# Designing a minibinder for a Nocardia HEAT repeat protein

The target is a HEAT repeat domain-containing protein from Nocardia, or possibly one domain of it.

Target sequence: MERNRIREGLNSREWEVRCTAARALGTLLPDREALSDLTALLHDEDTAVQQESAESLSRHGGRAGLAIVLTELGRRAEDSDADYIAYRLRDLQIFEQVPIPCTAREMKAELTVEARAGLDQLEDLFDVDFTA

Starting binder sequence: MSEEELEILKEVYSDMYDLMIEEFLYYIENGDTDPEEFFERLKEKFEELIEEYEDQVNEEGREIIEKMGDNFLHYFLHTMDSPDNLIYWLLRRR

Structure prediction before any mutation:
């Protein structure tokens, strides 16, 4: 999928089109511009788009992508809409074998205070590390 | 926690997820019915599921399963008023 078409999708008024763009951006990672665009989509007006961005970052963004998602969770601890992101990450872990808690633990010393808070919230929400 | 207990917890998570999705589908088809009825029905299904698994886990595992159910019910209730998320989840099912 070409960058110009992805860029046009990001400006769509339709959340489904923006989700498609977020998924396409994930296939470009670790591209720096794609990473920046996905980070911005974590603040999209539609929580479905936020979930798709979090998935792309978690699947394809490596440690940097996961740190960005955890930071968002930590910043939005009092925002129940952010729970959708947490559930999406847990589903990826359980159904898609994405090693989110294990990866986060491996880089825990490198996480900012906010990203650490996001990790704590994810573990607190579900009470168990399924990757043990 | 033993590896066997962890696999049971993952199985319960998967079962609760499937029950929630089935309830979302039923809600879409019957959306003129009182939303609270769908919440209570899902809650009863989770209670039955927890009872099925309670002999397979210790007390710590049972507490985790119960909290797991509470978290799914919270998610279900929150999503019933969010058509975009409801559609997204049904399209993204596993």
């Amino acid at each position: 999928m070409e960058r110009n078409r992805i860029r046009e999708g990001l400006n769509s008024r339709e959340w489904e089109v923006r989700c498609t763009a977020a998924r396409a951006l994930g296939t470009l990672l670790p591209d720096r511009e794609a990473l920046s665009d996905l980070t911005a989509l974590l603040h999209d007006e539609d929580t479905a788009v936020q979930q798709e961005s979090a998935e792309s970052l978690s699947r394809h963004g490596g440690r940097a992508g996961l740190a960005i998602v955890l930071t968002e969770l930590g910043r939005r601890a009092e925002d129940s809409d952010a729970d959708y992101i947490a559930y999406r990450l847990r589903d990826l872990q359980i159904f898609e074998q994405v090693p989110i808690p294990c990866t986060a633990r491996e880089m825990k010393a490198e996480l900012t205070v906010e990203a650490r808070a996001g990790l704590d919230q994810l573990e607190d929400l579900f009470d168990v590390d399924f990757t043990a | 926690m033993s590896e066997e207990e962890l696999e049971i917890l993952k199985e319960v998570y998967s079962d609760m997820y499937d029950l929630m999705i089935e309830e979302f589908l039923y809600y879409i088809e019957n959306g003129d019915t009182d939303p609270e009825e769908f919440f209570e029905r899902l809650k009863e299904k989770f209670e039955e599921l927890i009872e099925e698994y309670e002999d397979q886990v210790n007390e710590e595992g049972r507490e985790i399963i119960e909290k797991m159910g509470d978290n799914f019910l919270h998610y279900f209730l929150h999503t019933m008023d969010s058509p975009d998320n409801l559609i997204y989840w049904l399209l993204r099912r596993r």

All structures and binding effects here are computed predictions, not measurements.

## Around the target's Trp15 and Tyr84

Round 1 makes N71V and D84N. Binder Asn71 hydrogen-bonds with target Tyr87 and Leu125, while binder Asp84 bonds to target Trp15 and lies against Asp46. Would these edits make the complex more or less stable?

Result: More stable, by prediction, and this variant becomes the parent. Binder Val71 packs against target Leu125 and Phe126, and binder Asn84 hydrogen-bonds to both Trp15 and Asp46. Added nonpolar packing and relief of repulsion between aspartates could each contribute.

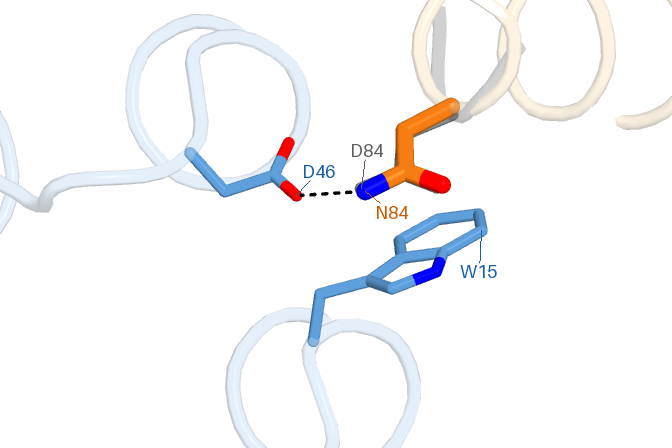
D84N beside target Trp15 and Asp46, with the old side chain gray, the new one orange and target residues blue. Each close-up shows one of several predicted models, with close polar atoms joined by dashes; the text counts only contacts that most of the models share.

Round 2 makes N84Y and N85Q. Binder Asn84 bonds to target Trp15 and Asp46, and binder Asn85 to target Thr47 and Gln51. Does the variant bind more tightly or more loosely than the parent?

Result: Far more loosely, as modelled, with no reliable placement on the target. Tyrosine may be too bulky for the site, though this pair alone cannot assign blame.

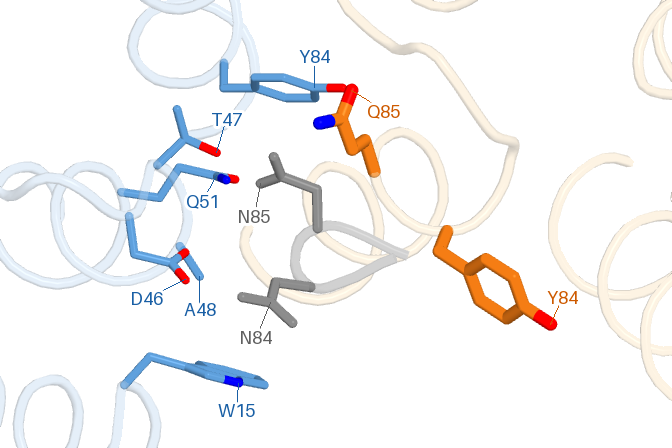
N84Y and N85Q laid onto the parent's pose, near target Trp15, Asp46, Thr47 and Gln51.

## Helix 3 and its neighbours

Round 3 makes Y13P, K67R, Y75W and Y88R. Binder Tyr13 contacts target Asp91 and Phe95, binder Lys67 pairs with Asp127, binder Tyr75 rests on Tyr87, and binder Tyr88 touches Trp15 and Glu52. What happens to binding?

Result: It is predicted to fall sharply, and no dependable pose emerges. Proline may disrupt helix 1, but any of the edits could be involved.

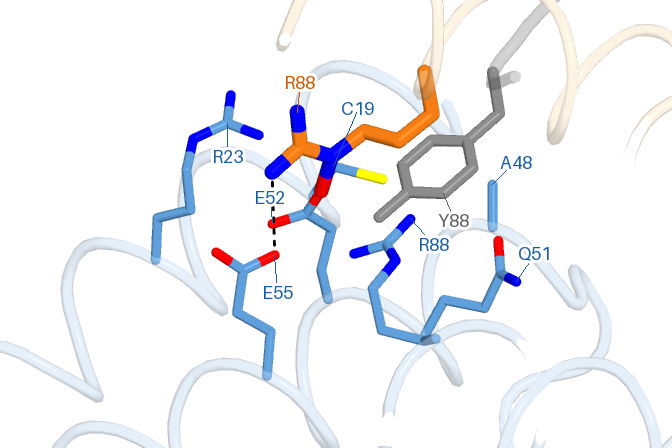
Y88R with target Arg23, Gln51, Glu52 and Arg88.

Round 4 makes H78I and S82F. Binder His78 hydrogen-bonds to target Asp81 and touches Ser80 and Tyr84, which binder Ser82 only grazes. Would the complex gain or lose stability?

Result: It is expected to lose a great deal, with its arrangement left uncertain. Isoleucine cannot replace histidine's side-chain bond, and phenylalanine may crowd the loop.

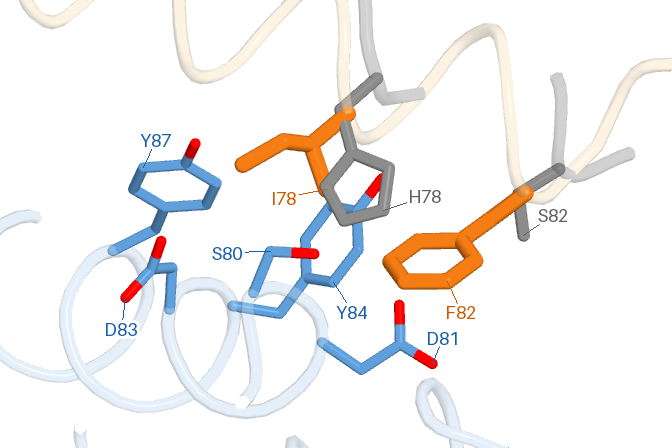
H78I and S82F laid onto the parent's pose, near target Ser80, Asp81 and Tyr84.

Round 5 makes M68F and R94L. Binder Met68 nestles against target Phe126 and Phe130, and binder Arg94 against Phe95. Is binding tighter or looser?

Result: Much looser, in prediction, with no convincing docked structure. Both replacements are hydrophobic, as are their surroundings, so the trouble may be shape.

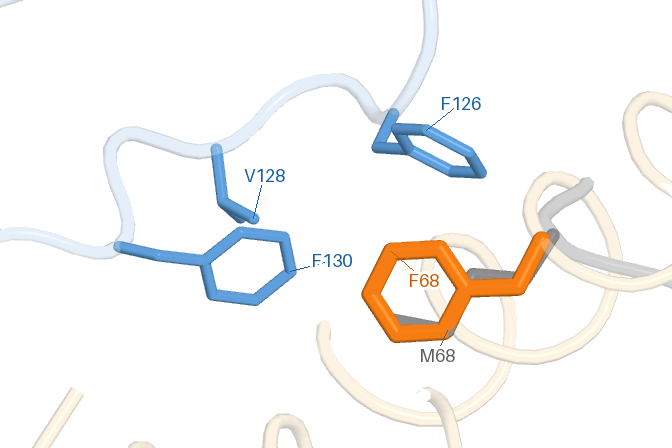
M68F laid onto the parent's pose, near target Phe126, Val128 and Phe130.

Round 6 makes M68D, H74N, Y75N and N84D. Binder Met68 touches target Phe126 and Phe130, binder His74 and Tyr75 lie by Asp83 and Tyr87, and binder Asn84 bonds to Trp15 and Asp46. How does binding respond?

Result: Predicted binding drops steeply, and the binder finds no settled position. Plausible costs include a charge among phenylalanines and renewed repulsion from target Asp46.

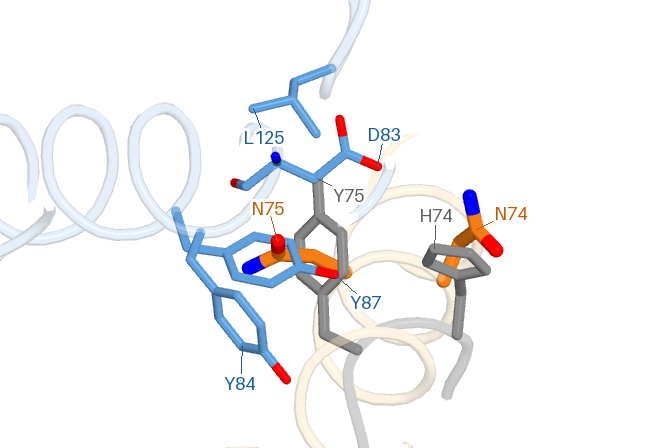
H74N and Y75N laid onto the parent's pose, near target Asp83, Tyr84 and Tyr87.

## The two ends of the interface

Round 7 makes S14E and R92F. Binder Ser14 brushes target Phe95. Binder Arg92 forms salt bridges with target Glu52 and Glu55, close to the like-charged Arg23 and Arg88. Would the complex be more or less stable?

Result: Less stable, as computed. Binder Phe92 lies against target Trp15 and Glu16, while binder Glu14 makes no lasting contact. The new packing probably fails to repay the lost salt bridges.

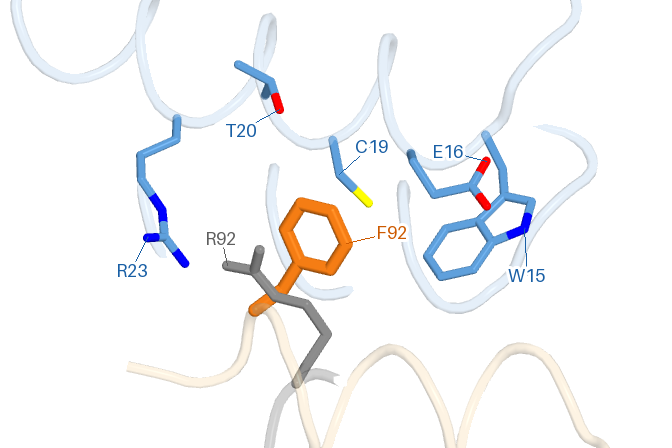
R92F with the old binder laid onto the new pose, near target Trp15, Glu16 and Arg23.

Round 8 makes E3I and I64Y. Binder Glu3 has no regular contact with the target, whereas binder Ile64 touches target Val128. Does the variant hold more tightly or more loosely?

Result: Far more loosely, by prediction, and its pose is unreliable. Tyrosine may overfill the space beside Val128, or losing the glutamate may unsettle helix 1.

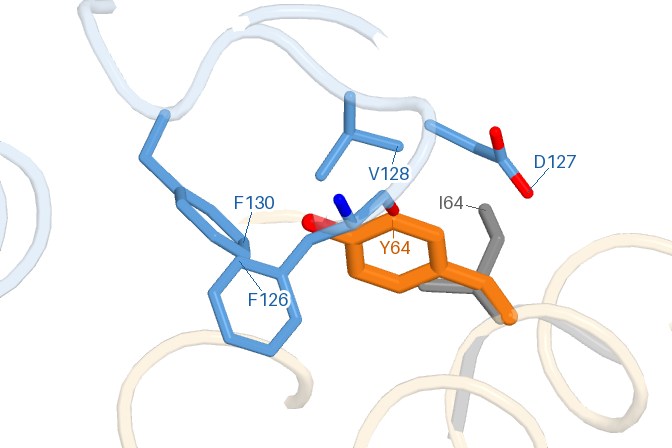
I64Y laid onto the parent's pose, near target Phe126, Val128 and Phe130.

Round 9 makes only K10V. Binder Lys10 lies against target Phe130. What happens to binding?

Result: It is expected to go down greatly, with no trustworthy pose. Lysine's long carbon chain may reach the ring where valine cannot, and valine is also a poorer helix former.

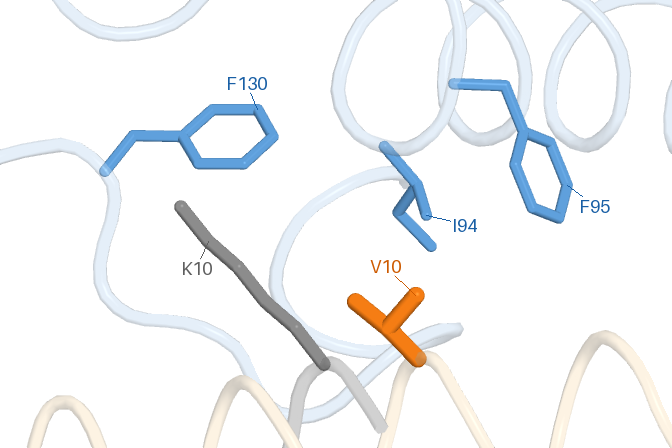
K10V with target Ile94, Phe95 and Phe130.

## Hydrogen bonds from helices 1 and 4

Round 10 makes N85Q alone. Binder Asn85 hydrogen-bonds to target Thr47 and Gln51 and touches target Tyr84. Would the complex be more or less stable?

Result: More stable in the model, so this becomes the parent. Binder Gln85 keeps the same partners, so the contacts do not explain the gain, though glutamine generally suits helices better. This points to N84Y as the likely problem in round 2.

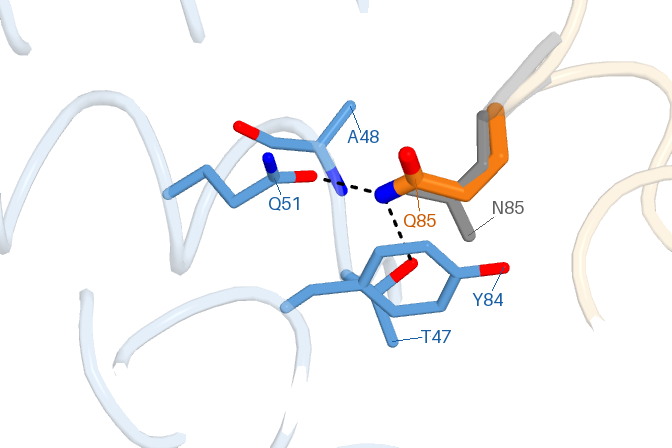
N85Q with target Thr47, Ala48, Gln51 and Tyr84.

Round 11 makes Y13F. Binder Tyr13 hydrogen-bonds to target Asp91 and packs against Ile94, Phe95 and Phe126. Is binding tighter or looser than the parent's?

Result: Much looser, as predicted, with no credible placement. Only a hydroxyl is removed, which suggests that its bond to Asp91 helps position the binder.

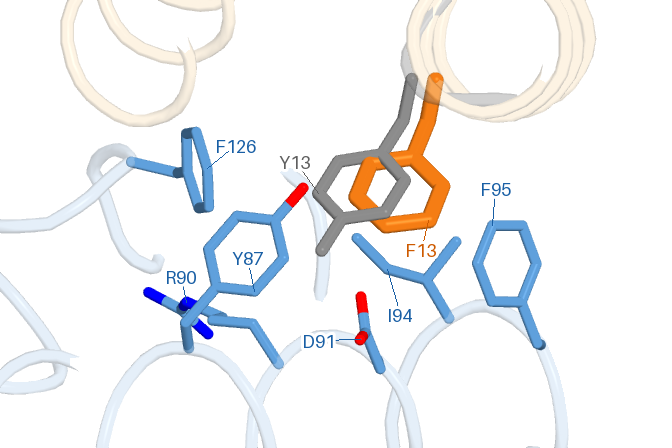
Y13F laid onto the parent's pose, near target Asp91, Ile94, Phe95 and Phe126.

Round 12 makes Y88K. Binder Tyr88 sits among target Trp15, Cys19, Ala48 and Gln51 and hydrogen-bonds to Glu52. What becomes of binding?

Result: Computed binding falls heavily. Binder Lys88 touches target Trp15 and forms a salt bridge with Asp46, while binder Asn84 loses its hold on Trp15. A charge pair seems a poor substitute for the ring's broad packing.

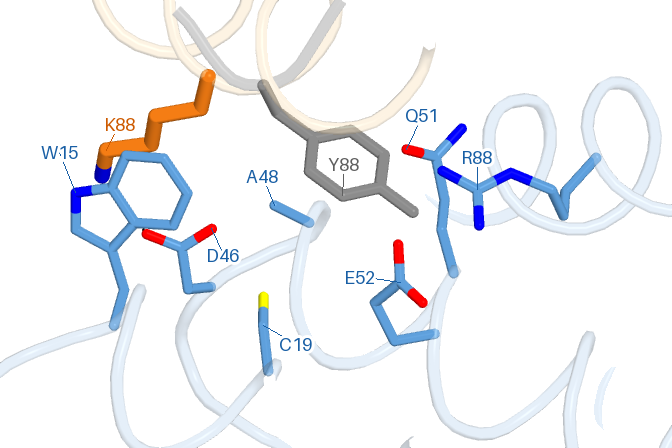
Y88K with target Trp15, Asp46, Ala48 and Glu52.

## The central face and its flanks

Round 13 makes H74K and Y75R. Binder His74 skims target Asp83, and binder Tyr75 packs against target Tyr84 and Tyr87. Would the complex gain or lose stability?

Result: It is predicted to gain, giving a new parent. Binder Lys74 forms a salt bridge with target Asp83, and binder Arg75 forms one with Asp91 while still touching Tyr87. Matching these acidic residues probably helps, though neither edit is tested alone.

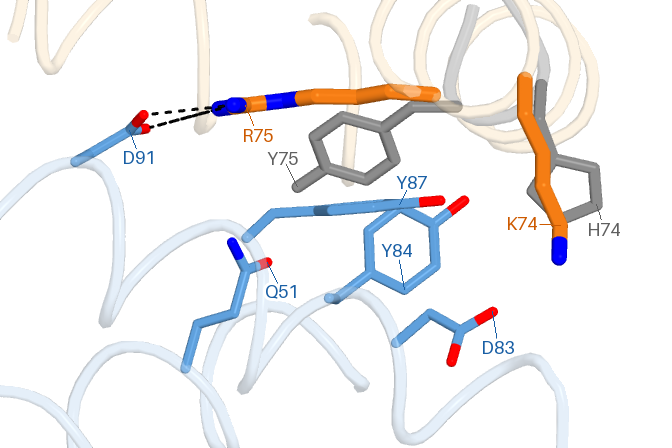
H74K and Y75R with target Asp83, Tyr84, Tyr87 and Asp91.

Round 14 makes K67P and N84H. Binder Lys67 pairs with target Asp127 and bonds to the backbone of Asp124, and binder Asn84 bonds to Trp15 and Asp46. Does the variant bind more tightly or more loosely?

Result: Far more loosely, as modelled. Binder Pro67 makes no sustained contact, and binder His84 keeps the bond to Asp46 but loses the one to Trp15. Proline may also distort helix 3.

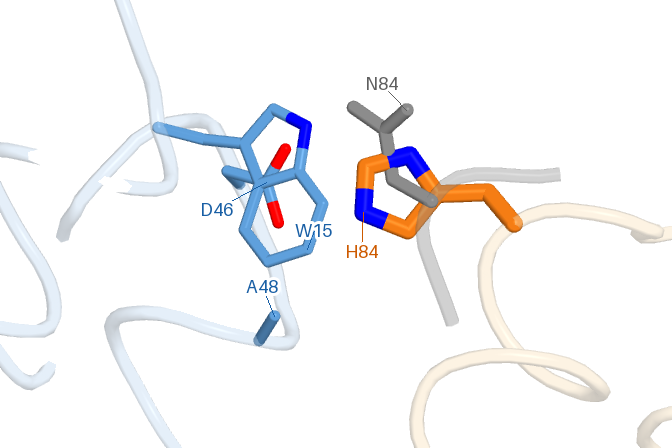
N84H with target Trp15, Asp46 and Ala48.

Round 15 makes L6K, R75Q, L77K and L91Q. Binder Leu6 touches target Phe130, and binder Arg75 contacts target Tyr87 and Asp91. Binder Leu77 and Leu91 have no regular partners on the target. What happens to binding?

Result: It is expected to rise, and this variant becomes the parent. Binder Lys6 hydrogen-bonds to the backbone of target Ala132 and binder Gln91 to target Glu16, while binder Lys77 stays clear. Binder Gln75 retains Tyr87 but gives up the salt bridge, so that bridge appears dispensable. The new bonds at the edges may account for the gain.

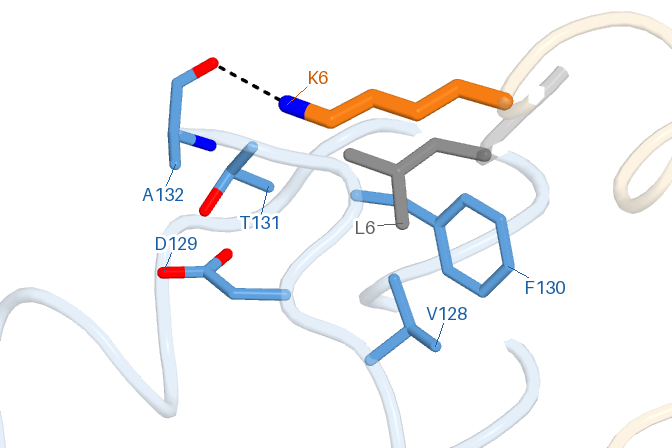
L6K with target Val128, Phe130 and Ala132.

Round 16 makes Y88D and R94K. Binder Tyr88 packs against target Trp15, Ala48 and Gln51 and bonds to Glu52. Binder Arg94 contacts target Arg88 and Phe95. Would the complex be more or less stable?

Result: Much less stable, by prediction. Binder Asp88 forms salt bridges with target Arg23 and Arg88 but sits near the like-charged Glu52, and binder Lys94 loses touch with the target. As in round 12, losing the ring is a likely cost.

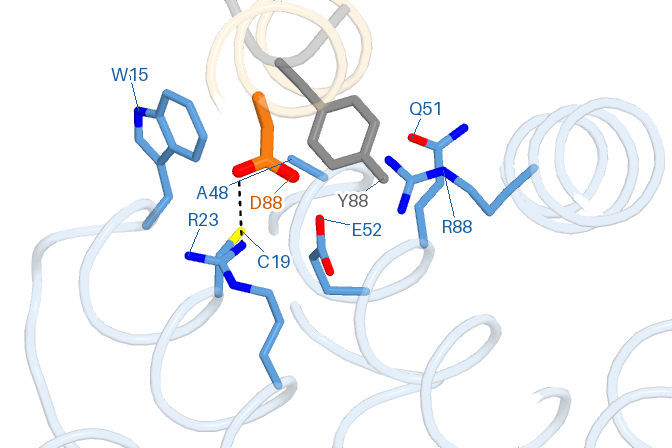
Y88D with target Trp15, Arg23, Glu52 and Arg88.

## The whole interface

The best design comes from round 15 and carries L6K, N71V, H74K, Y75Q, L77K, D84N, N85Q and L91Q. It is predicted to bind far better than the start, with a confidently modelled interface.

Final sequence: MSEEEKEILKEVYSDMYDLMIEEFLYYIENGDTDPEEFFERLKEKFEELIEEYEDQVNEEGREIIEKMGDVFLKQFKHTMDSPNQLIYWLQRRR

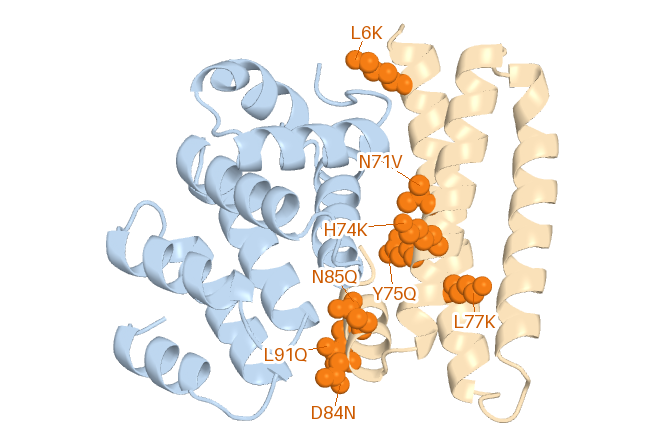
The final complex, with the target pale blue, the binder pale orange and side chains that differ from the start as orange spheres.

What does this target want from a binder? The predictions favor tyrosines at binder positions 13 and 88, combining ring packing with hydrogen bonds to target Asp91 and Glu52, respectively. They also favor a long side chain at binder position 10, against target Phe130, and glutamine at 85, beside Thr47 and Gln51.

On evidence from combined edits, they favor a small neutral amide at binder position 84, valine at 71, and histidine at 78. Positive charges at binder positions 67, 74 and 92 complement target Asp127, Asp83 and the Glu52 and Glu55 pair, respectively. Polar side chains at binder positions 6 and 91 can bond at the edges, and position 75 accepts arginine or glutamine against target Tyr87.

The predictions argue against trading binder Tyr88 for a charge, removing the hydroxyl of binder Tyr13, or replacing binder Lys10 with valine. Less certainly, they discourage prolines within helices and aromatic rings at binder positions 64, 68 and 84.